Target: the bacterial molybdopterin synthase sulfur carrier subunit.

Target sequence: MRVIVEMYGPLQRYNKDGQRRAELDIEEDVTVRDLLVKLGMDMDEPWNAGLNGTLADPSDKLSEGSLLVVFPPMAGG

Starting nanobody, numbered sequentially along its chain: QVQLVESGGGLVQPGRSLRLSCAASGYTIAYFEMAWYRQAPGKQRELVASIDSDGGTNYADSVKGRFTISRDNGKNTVYLQMNSLKPEDTAVYYCNVEFLDYWGQGTQVTVSS

Folding the sequences together gives this model.
Amino acid sequence: MRVIVEMYGPLQRYNKDGQRRAELDIEEDVTVRDLLVKLGMDMDEPWNAGLNGTLADPSDKLSEGSLLVVFPPMAGG
Amino acid sequence: QVQLVESGGGLVQPGRSLRLSCAASGYTIAYFEMAWYRQAPGKQRELVASIDSDGGTNYADSVKGRFTISRDNGKNTVYLQMNSLKPEDTAVYYCNVEFLDYWGQGTQVTVSS
């Protein structure tokens, strides 16, 4: 299935070719956390995400045409 | 938890000014485009102004020259300075970050004699 991933701030380094916005073709039943781990994100890297306009839980499943926007949480927070 | 909290609305006479604030929490606004929308009774919600992460701005034609959007990334806050207010500016005003479908309570602006 096709998904769009945007990554912001220092997290951008994990995206395909270090791009802010990348289109990926992934297997079905992939969660937000599964995708980020496949992209090389360390389990202790702080992140937050929006999935199709709603804040994402790490266990949320991606679907065809998903937009995942990944960003750092608030500093100090 | 991401929150956007609008404030600064009120009842004012035509020709007066108001300054709206949108305080964000749960994420830094620094990376994202932020916008103000408004919705009058019986009308669709419309874009009023937007400001991108580099400070570039866009305005609806009906507010150009009267309204100014700005951001203070240090306070994680977006502002809308509304000058020369007209009765047709009466609406509930909402702030929004483009990638989230988040709509809070908004802040009421009423421009009337």
């Amino acid at each position: 299935m096709r998904v769009i991933v945007e990554m912001y701030g220092p997290l951008q380094r994990y995206n395909k070719d270090g791009q802010r916005r990348a289109e990926l073709d992934i297997e079905e039943d992939v969660t937000v956390r599964d995708l980020l781990v496949k992209l090389g994100m360390d389990m202790d890297e702080p992140w937050n995400a929006g999935l199709n306009g709603t804040l994402a839980d790490p266990s949320d499943k991606l679907s065809e045409g998903s937009l995942l926007v990944v960003f750092p949480p608030m500093a100090g927070g | 938890q991401v929150q956007l909290v609008e404030s600064g609305g009120g009842l004012v006479q035509p020709g007066r000014s108001l300054r709206l604030s949108c305080a964000a929490s749960g994420y830094t606004i620094a990376y994202f485009e932020m916008a103000w929308y408004r919705q009058a009774p019986g009308k669709q919600r419309e874009l009023v102004a937007s400001i991108d992460s580099d400070g570039g701005t866009n305005y609806a034609d009906s507010v150009k020259g009267r309204f100014t959007i700005s951001r203070d990334n240090g306070k994680n806050t977006v502002y809308l300075q509304m000058n020369s207010l007209k009765p047709e500016d009466t609406a509930v005003y909402y702030c929004n970050v483009e990638f989230l479908d988040y709509w809070g309570q908004g802040t009421q602006v009423t421009v009337s004699s």

All structures and outcomes below were computed, so each verdict reflects a predicted interface and not a measured affinity.

Trial 1 introduced p.Tyr31Leu/p.Leu100Ala into the starting nanobody, the initial template. Binder Tyr31 in CDR1 had touched target Tyr8, Gly9 and Pro72, and Leu100 in CDR3 had rested against target Thr54 and Leu55. Predicted binding was greatly reduced. No reliable bound arrangement emerged. Shrinking both side chains probably removed useful packing, although the loss could not be assigned to either mutation.

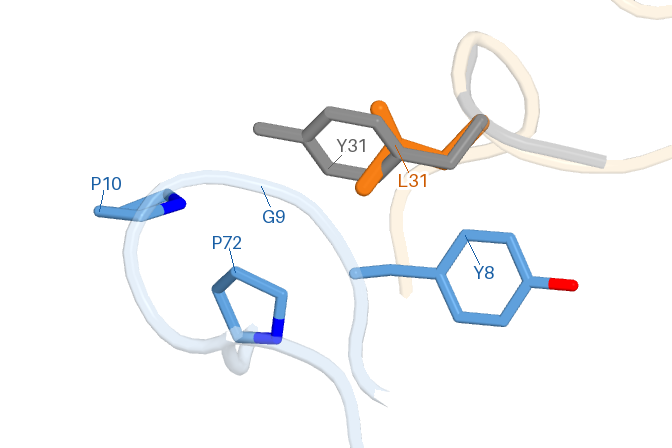
Binder p.Tyr31Leu laid onto the template's pose, with the old side chain in gray, the new one in orange and target Tyr8, Gly9, Pro10 and Pro72 in blue. In every panel, a dashed line is a polar contact in that particular model; some don't hold up in repeat predictions, and the text doesn't count them.

Trial 2, p.Leu100Gly, removed the CDR3 side chain that lay against target Thr54 and Leu55. This was predicted to impair binding severely, and the nanobody could not be placed with confidence. Glycine offers no side chain to bury and loosens the backbone, either of which might have mattered.

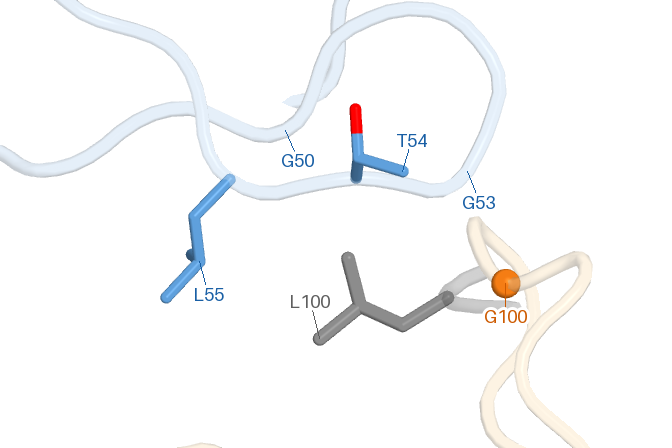
Binder p.Leu100Gly beside target Gly50, Gly53, Thr54 and Leu55.

Trial 3 made p.Ala30Gly/p.Ser53Gly in the binder's CDR1 and CDR2, where neither residue had steadily touched the target. The pair was expected to reduce affinity sharply and left the binding mode unresolved. Direct contacts did not explain this; the glycines may have made the loops too flexible.

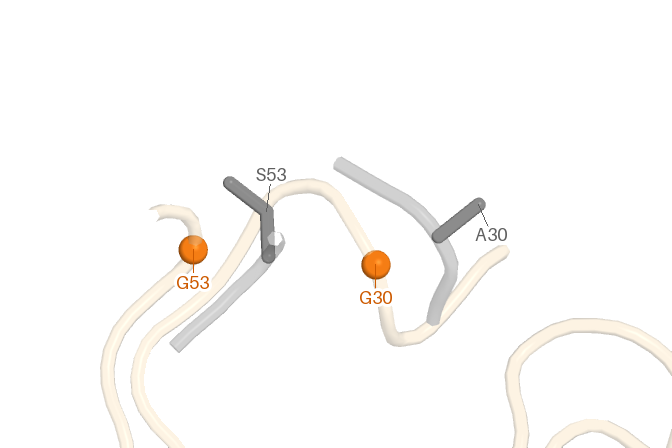
Binder p.Ala30Gly/p.Ser53Gly, with no target residue near enough to be drawn.

Trial 4 tested p.Phe99Pro in CDR3, replacing a ring that had leaned on target Val69 and Phe71. Predicted binding was reduced, with no dependable model of the complex. Proline probably covered less of this hydrophobic patch, and its constrained backbone may also have distorted the loop.

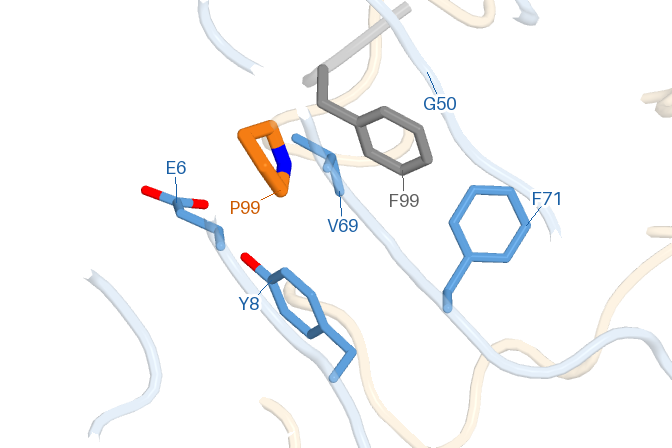
Binder p.Phe99Pro with target Glu6, Tyr8, Gly50, Val69 and Phe71.

In trial 5, p.Phe99Ala cut the same side chain, which faced target Val69 and Phe71, down to a methyl group. It was predicted to diminish binding, and placement was again uncertain. Since alanine lacks proline's backbone restrictions, loss of the ring was the simplest explanation for both results.

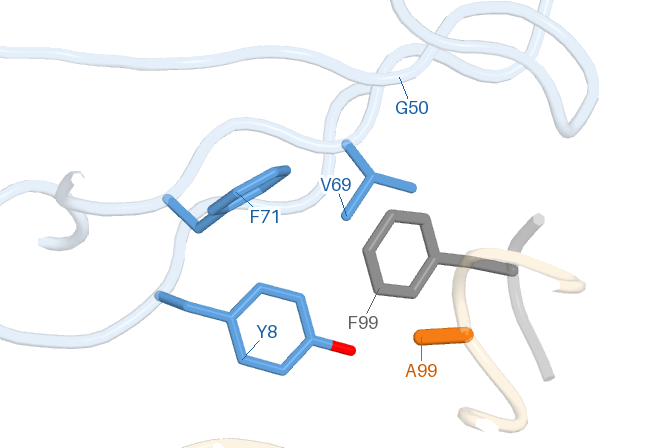
Binder p.Phe99Ala near target Tyr8, Gly50, Val69 and Phe71.

Trial 6 applied p.Phe32Met to a CDR1 residue nestled against target Tyr8 and Phe71. The mutation was expected to reduce affinity substantially. No convincing complex was obtained. Methionine is hydrophobic, but its flexible chain was probably a poor substitute for a flat ring among aromatic neighbors.

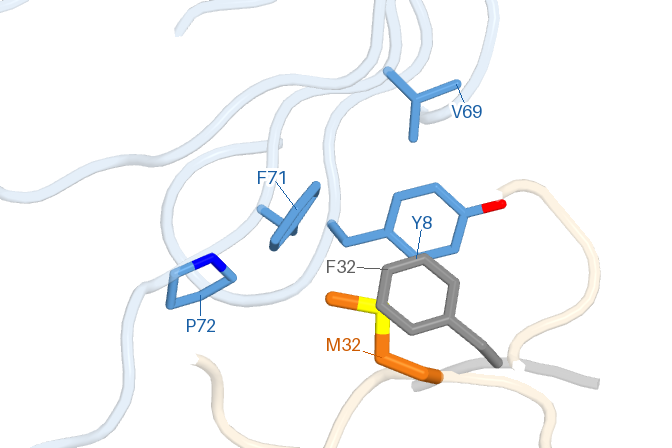
Binder p.Phe32Met with target Tyr8, Val69, Phe71 and Pro72.

Trial 7 combined p.Tyr27Asn/p.Tyr102Arg. Binder Tyr27 in CDR1 had contacted target Phe71, while Tyr102 in CDR3 had no consistent partner. Predicted binding was much reduced, and new contacts could not be reliably assigned. Removing a ring from beside target Phe71 was a plausible cause, but the added charge could also have contributed.

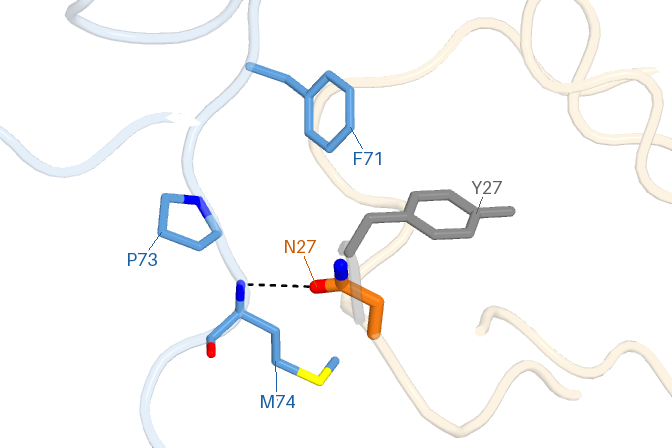
Binder p.Tyr27Asn beside target Phe71, Pro73 and Met74.

Trial 8, p.Tyr102Trp, enlarged that CDR3 tyrosine, which lacked steady target contact. It was predicted to impair binding markedly, leaving the nanobody without a well-defined position. The template's contacts offered no explanation.

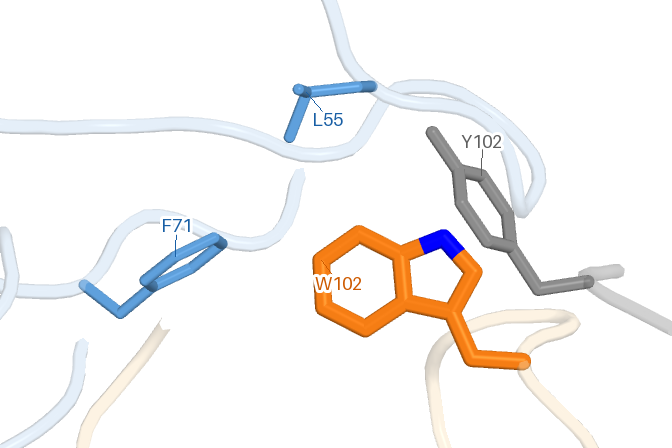
Binder p.Tyr102Trp with target Leu55 and Phe71.

Trial 9 used p.Leu100Asn to put a polar amide where leucine had met target Thr54 and Leu55. This was expected to reduce affinity greatly, and no trustworthy pose resulted. Asparagine is close to leucine in size, so this result and the glycine variant together suggested a need for nonpolar bulk.

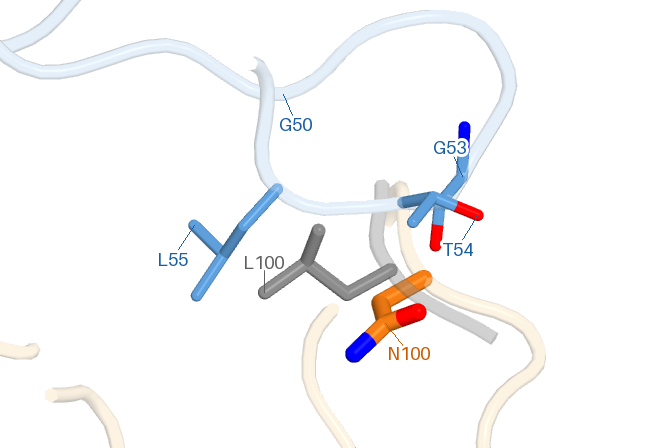
Binder p.Leu100Asn laid onto the template's pose, with target Gly50, Gly53, Thr54 and Leu55.

Trial 10 made p.Phe32Val at the CDR1 contact with target Tyr8 and Phe71. Predicted binding was reduced, and the starting design remained the template. The bound geometry was uncertain. Valine, like methionine, kept the position hydrophobic, which suggested that the ring's shape and reach mattered too.

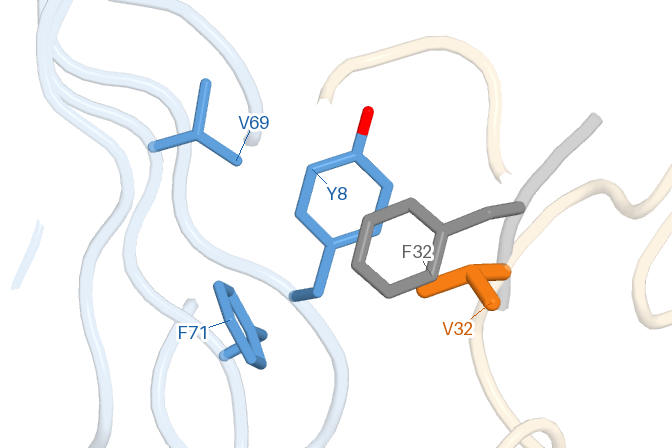
Binder p.Phe32Val near target Tyr8, Val69 and Phe71.

Trial 11, p.Tyr27Trp, replaced the CDR1 tyrosine that touched target Phe71. It was predicted to boost binding strongly, and the variant became the template. Binder Trp27 reached target Leu55 as well as Phe71. The pose shifted: binder Phe32 gained contact with target Val69 and binder Asp101 settled against target Gly53, while framework Val2 lost touch with target Leu55. The broader indole probably helped by bridging neighboring hydrophobic side chains.

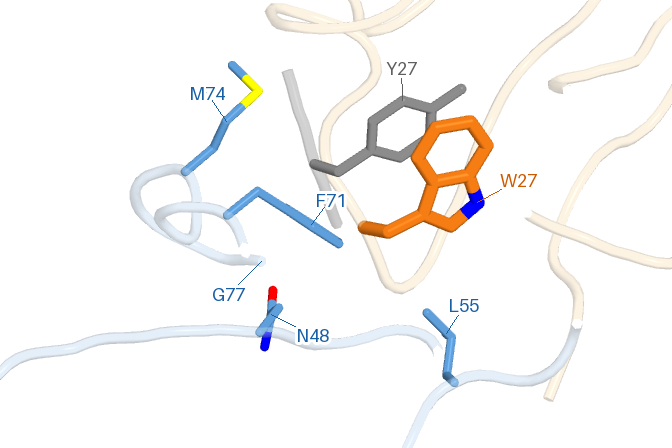
Binder p.Tyr27Trp with target Asn48, Leu55, Phe71, Met74 and Gly77.

Trial 12 added p.Asp101Leu to the Trp27 template. In CDR3, Asp101 had lain against target Gly53, with a hydrogen bond joining their backbones. Predicted binding was sharply reduced, and no reliable pose remained. Leucine could in principle form the same backbone bond, so the aspartate side chain may have supported the loop's shape or better suited an exposed site.

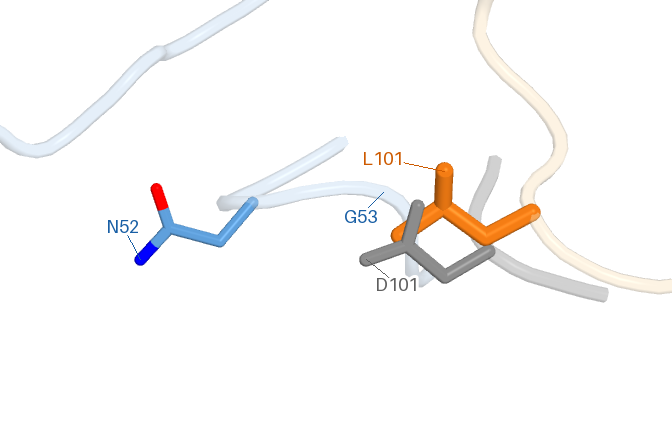
Binder p.Asp101Leu beside target Asn52 and Gly53.

Trial 13 paired p.Leu100Phe/p.Asp101Leu, changing both the leucine against target Thr54 and Leu55 and the aspartate whose backbone bonded to target Gly53. The combination was predicted to diminish binding severely and gave no clear bound arrangement. Because p.Asp101Leu alone had already produced a large loss, the trial revealed little about phenylalanine.

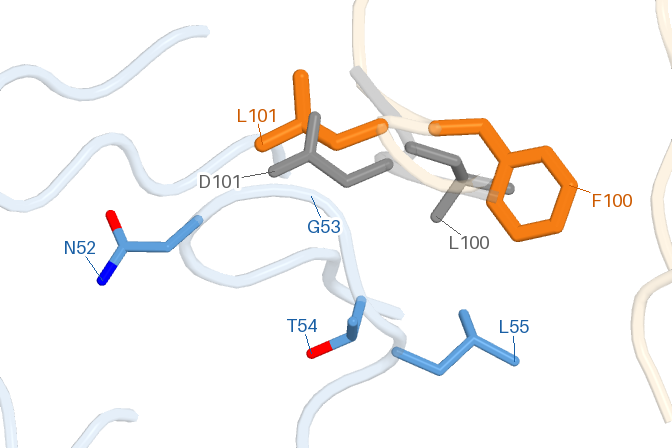
Binder p.Leu100Phe/p.Asp101Leu with target Asn52, Gly53, Thr54 and Leu55.

Trial 14 tested p.Met34Ala/p.Leu100Phe. Binder Met34 in CDR1 had no regular target contact, and Leu100 had touched target Thr54 and Leu55. The pair was expected to enhance affinity greatly, and both mutations joined Trp27 in the template. Binder Ala34 likewise had no steady partner, but Phe100 spread across target Gly50, Thr54, Leu55, Val69 and Phe71. Its neighbor Phe99 gave up target Gly50 and Phe71 and picked up Glu6 and Leu67. Binder Val2 regained target Leu55, while binder Tyr31 lost target Gly9. The new ring plausibly filled the hydrophobic surface more completely, although neither mutation was tested alone and an indirect effect of Ala34 remained possible.

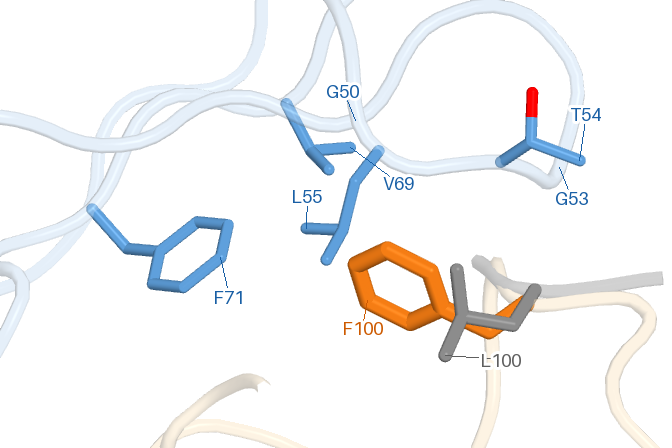
Binder p.Leu100Phe with target Gly50, Gly53, Thr54, Leu55, Val69 and Phe71.

Trial 15 introduced p.Phe32Ile/p.Phe99Val. Binder Phe32 had met target Tyr8 and Phe71, and binder Phe99 had covered target Glu6, Tyr8, Leu67 and Val69. Predicted binding was greatly reduced, and the complex could not be modelled with confidence. The separate effects were unknown, but the result fit the earlier indications that both positions preferred rings to smaller aliphatic groups.

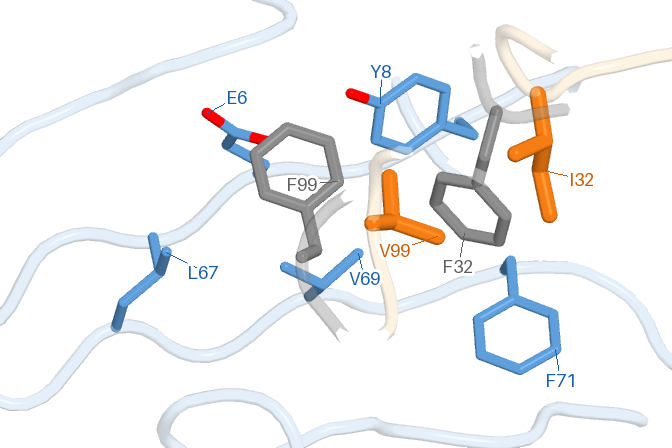
Binder p.Phe32Ile/p.Phe99Val near target Glu6, Tyr8, Leu67, Val69 and Phe71.

In trial 16, p.Phe100Tyr added a hydroxyl to the ring lying on target Gly50, Thr54, Leu55, Val69 and Phe71. This was predicted to impair binding heavily. Binder Tyr100 only grazed target Gly53, and the pose moved. Binder Trp27 gained target Gly50, Gly53 and Thr54, while binder Tyr102 lost the contact with target Thr54 and the hydrogen bond to the Leu55 backbone that it made in this template. The site probably could not accommodate a buried hydroxyl.

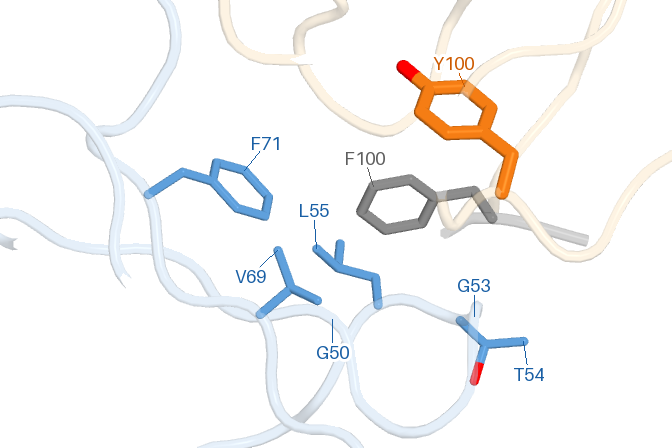
Binder p.Phe100Tyr with target Gly50, Gly53, Thr54, Leu55, Val69 and Phe71.

Trial 17, p.Tyr102Phe, removed the hydroxyl from the CDR3 residue that touched target Thr54 and hydrogen-bonded to the backbone of target Leu55. The mutation was expected to reduce affinity considerably. Binder Phe102 still touched target Thr54, but the hydrogen bond was gone. Binder Phe100 also lost target Val69, while binder Tyr31 regained target Gly9. With the ring contact preserved, the missing bond was the likeliest cause.

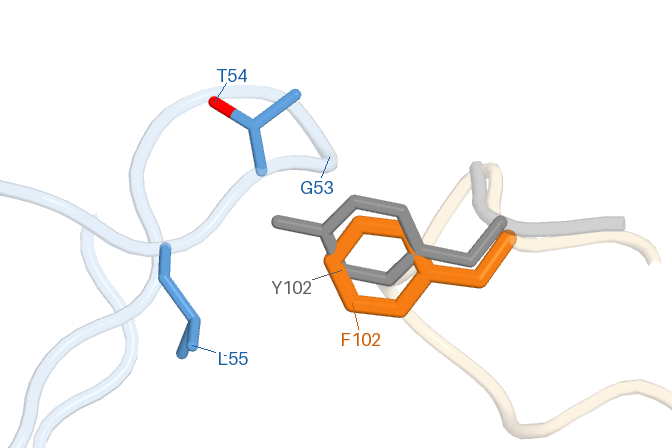
Binder p.Tyr102Phe beside target Gly53, Thr54 and Leu55.

Trial 18 made p.Tyr102Met, replacing both the ring against target Thr54 and the hydroxyl bonded to target Leu55. Predicted binding was strongly reduced. Binder Met102 found no lasting partner, and Phe100 again lost target Val69. Both replacements suggested that the tyrosine helped hold CDR3 against the target.

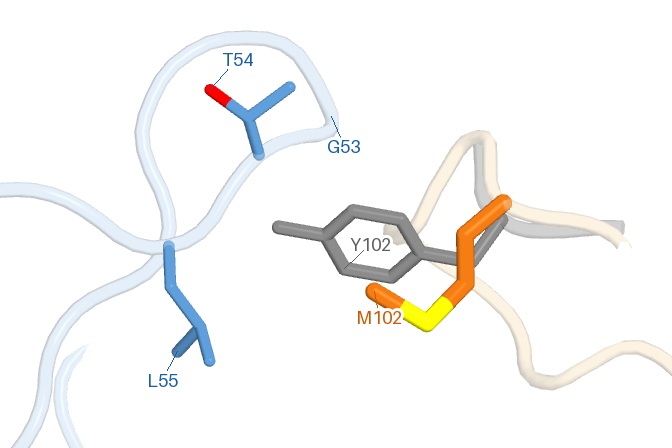
Binder p.Tyr102Met beside target Gly53, Thr54 and Leu55.

Trial 19, p.Phe100Ile, put a branched aliphatic side chain where the ring had spanned target Gly50, Thr54, Leu55, Val69 and Phe71. It was predicted to diminish binding greatly. Binder Ile100 made only a glancing contact with target Gly53, and binder Tyr102 lost its packing and hydrogen bond. Added contacts from binder Tyr31 to target Gly9 and binder Asp101 to target Gly53 did not compensate. Isoleucine probably lacked the reach and flat face needed to seat the loop.

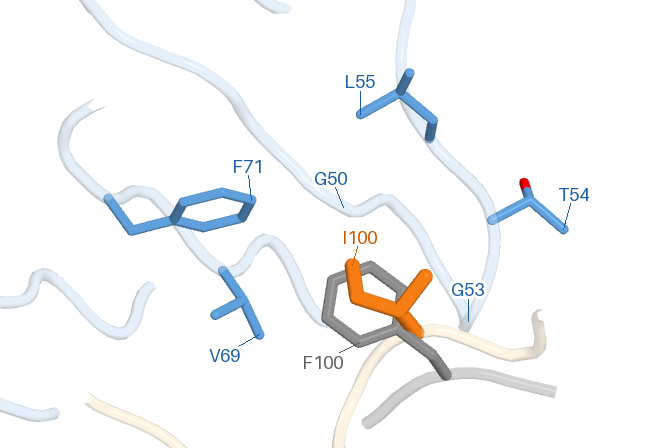
Binder p.Phe100Ile with target Gly50, Gly53, Thr54, Leu55, Val69 and Phe71.

The best design overall came from trial 14 and carried p.Tyr27Trp/p.Met34Ala/p.Leu100Phe. Its predicted binding was greatly improved over the start, and its interface was modelled with confidence.

Final sequence: QVQLVESGGGLVQPGRSLRLSCAASGWTIAYFEAAWYRQAPGKQRELVASIDSDGGTNYADSVKGRFTISRDNGKNTVYLQMNSLKPEDTAVYYCNVEFFDYWGQGTQVTVSS

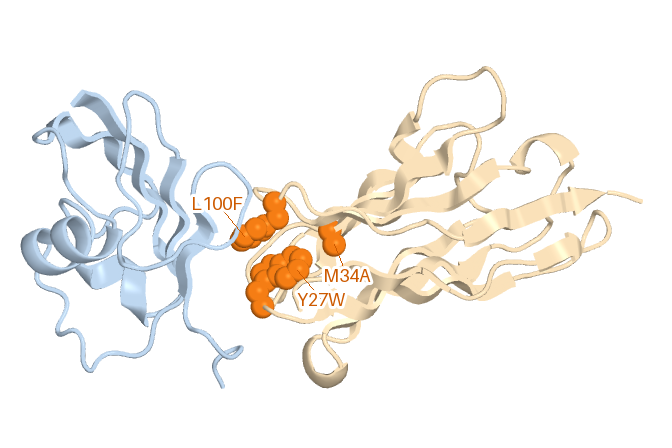
The whole final complex, with the target in pale blue, the binder in pale orange and the side chains that differ from the start as orange spheres.

The predictions favored a binder that laid aromatic rings across the target's strand residues Tyr8, Val69 and Phe71 and the nearby loop residue Leu55. In CDR1, this meant tryptophan at position 27, bridging target Leu55 and Phe71, and phenylalanine at 32, against target Tyr8 and Phe71. Binder Tyr31, never changed alone, extended the final interface over target Tyr8, Pro72 and Ala75 and hydrogen-bonded to the backbone of target Gly76. Binder Thr28 touched target Phe71 and Met74, and framework Val2 touched target Leu55.

In CDR3, the preferred residues were phenylalanine at 99, reaching target Glu6, Tyr8, Leu67 and Val69, and phenylalanine at 100, spanning target Leu55, Val69 and Phe71. The latter was favored in a design that also carried Ala34, whose own contribution stayed unresolved. Hydrogen bonds to the target's backbone completed the site, running from the backbone of binder Asp101 to target Gly53 and from binder Tyr102 to target Leu55.

The predictions argued against trading the binder's interface rings for aliphatic or small polar side chains, placing leucine at 101, or introducing glycines together at 30 and 53. Even similar rings were not interchangeable: in the final template, a hydroxyl was disfavored at position 100, on the hydrophobic patch, and favored at 102, where it had a backbone partner.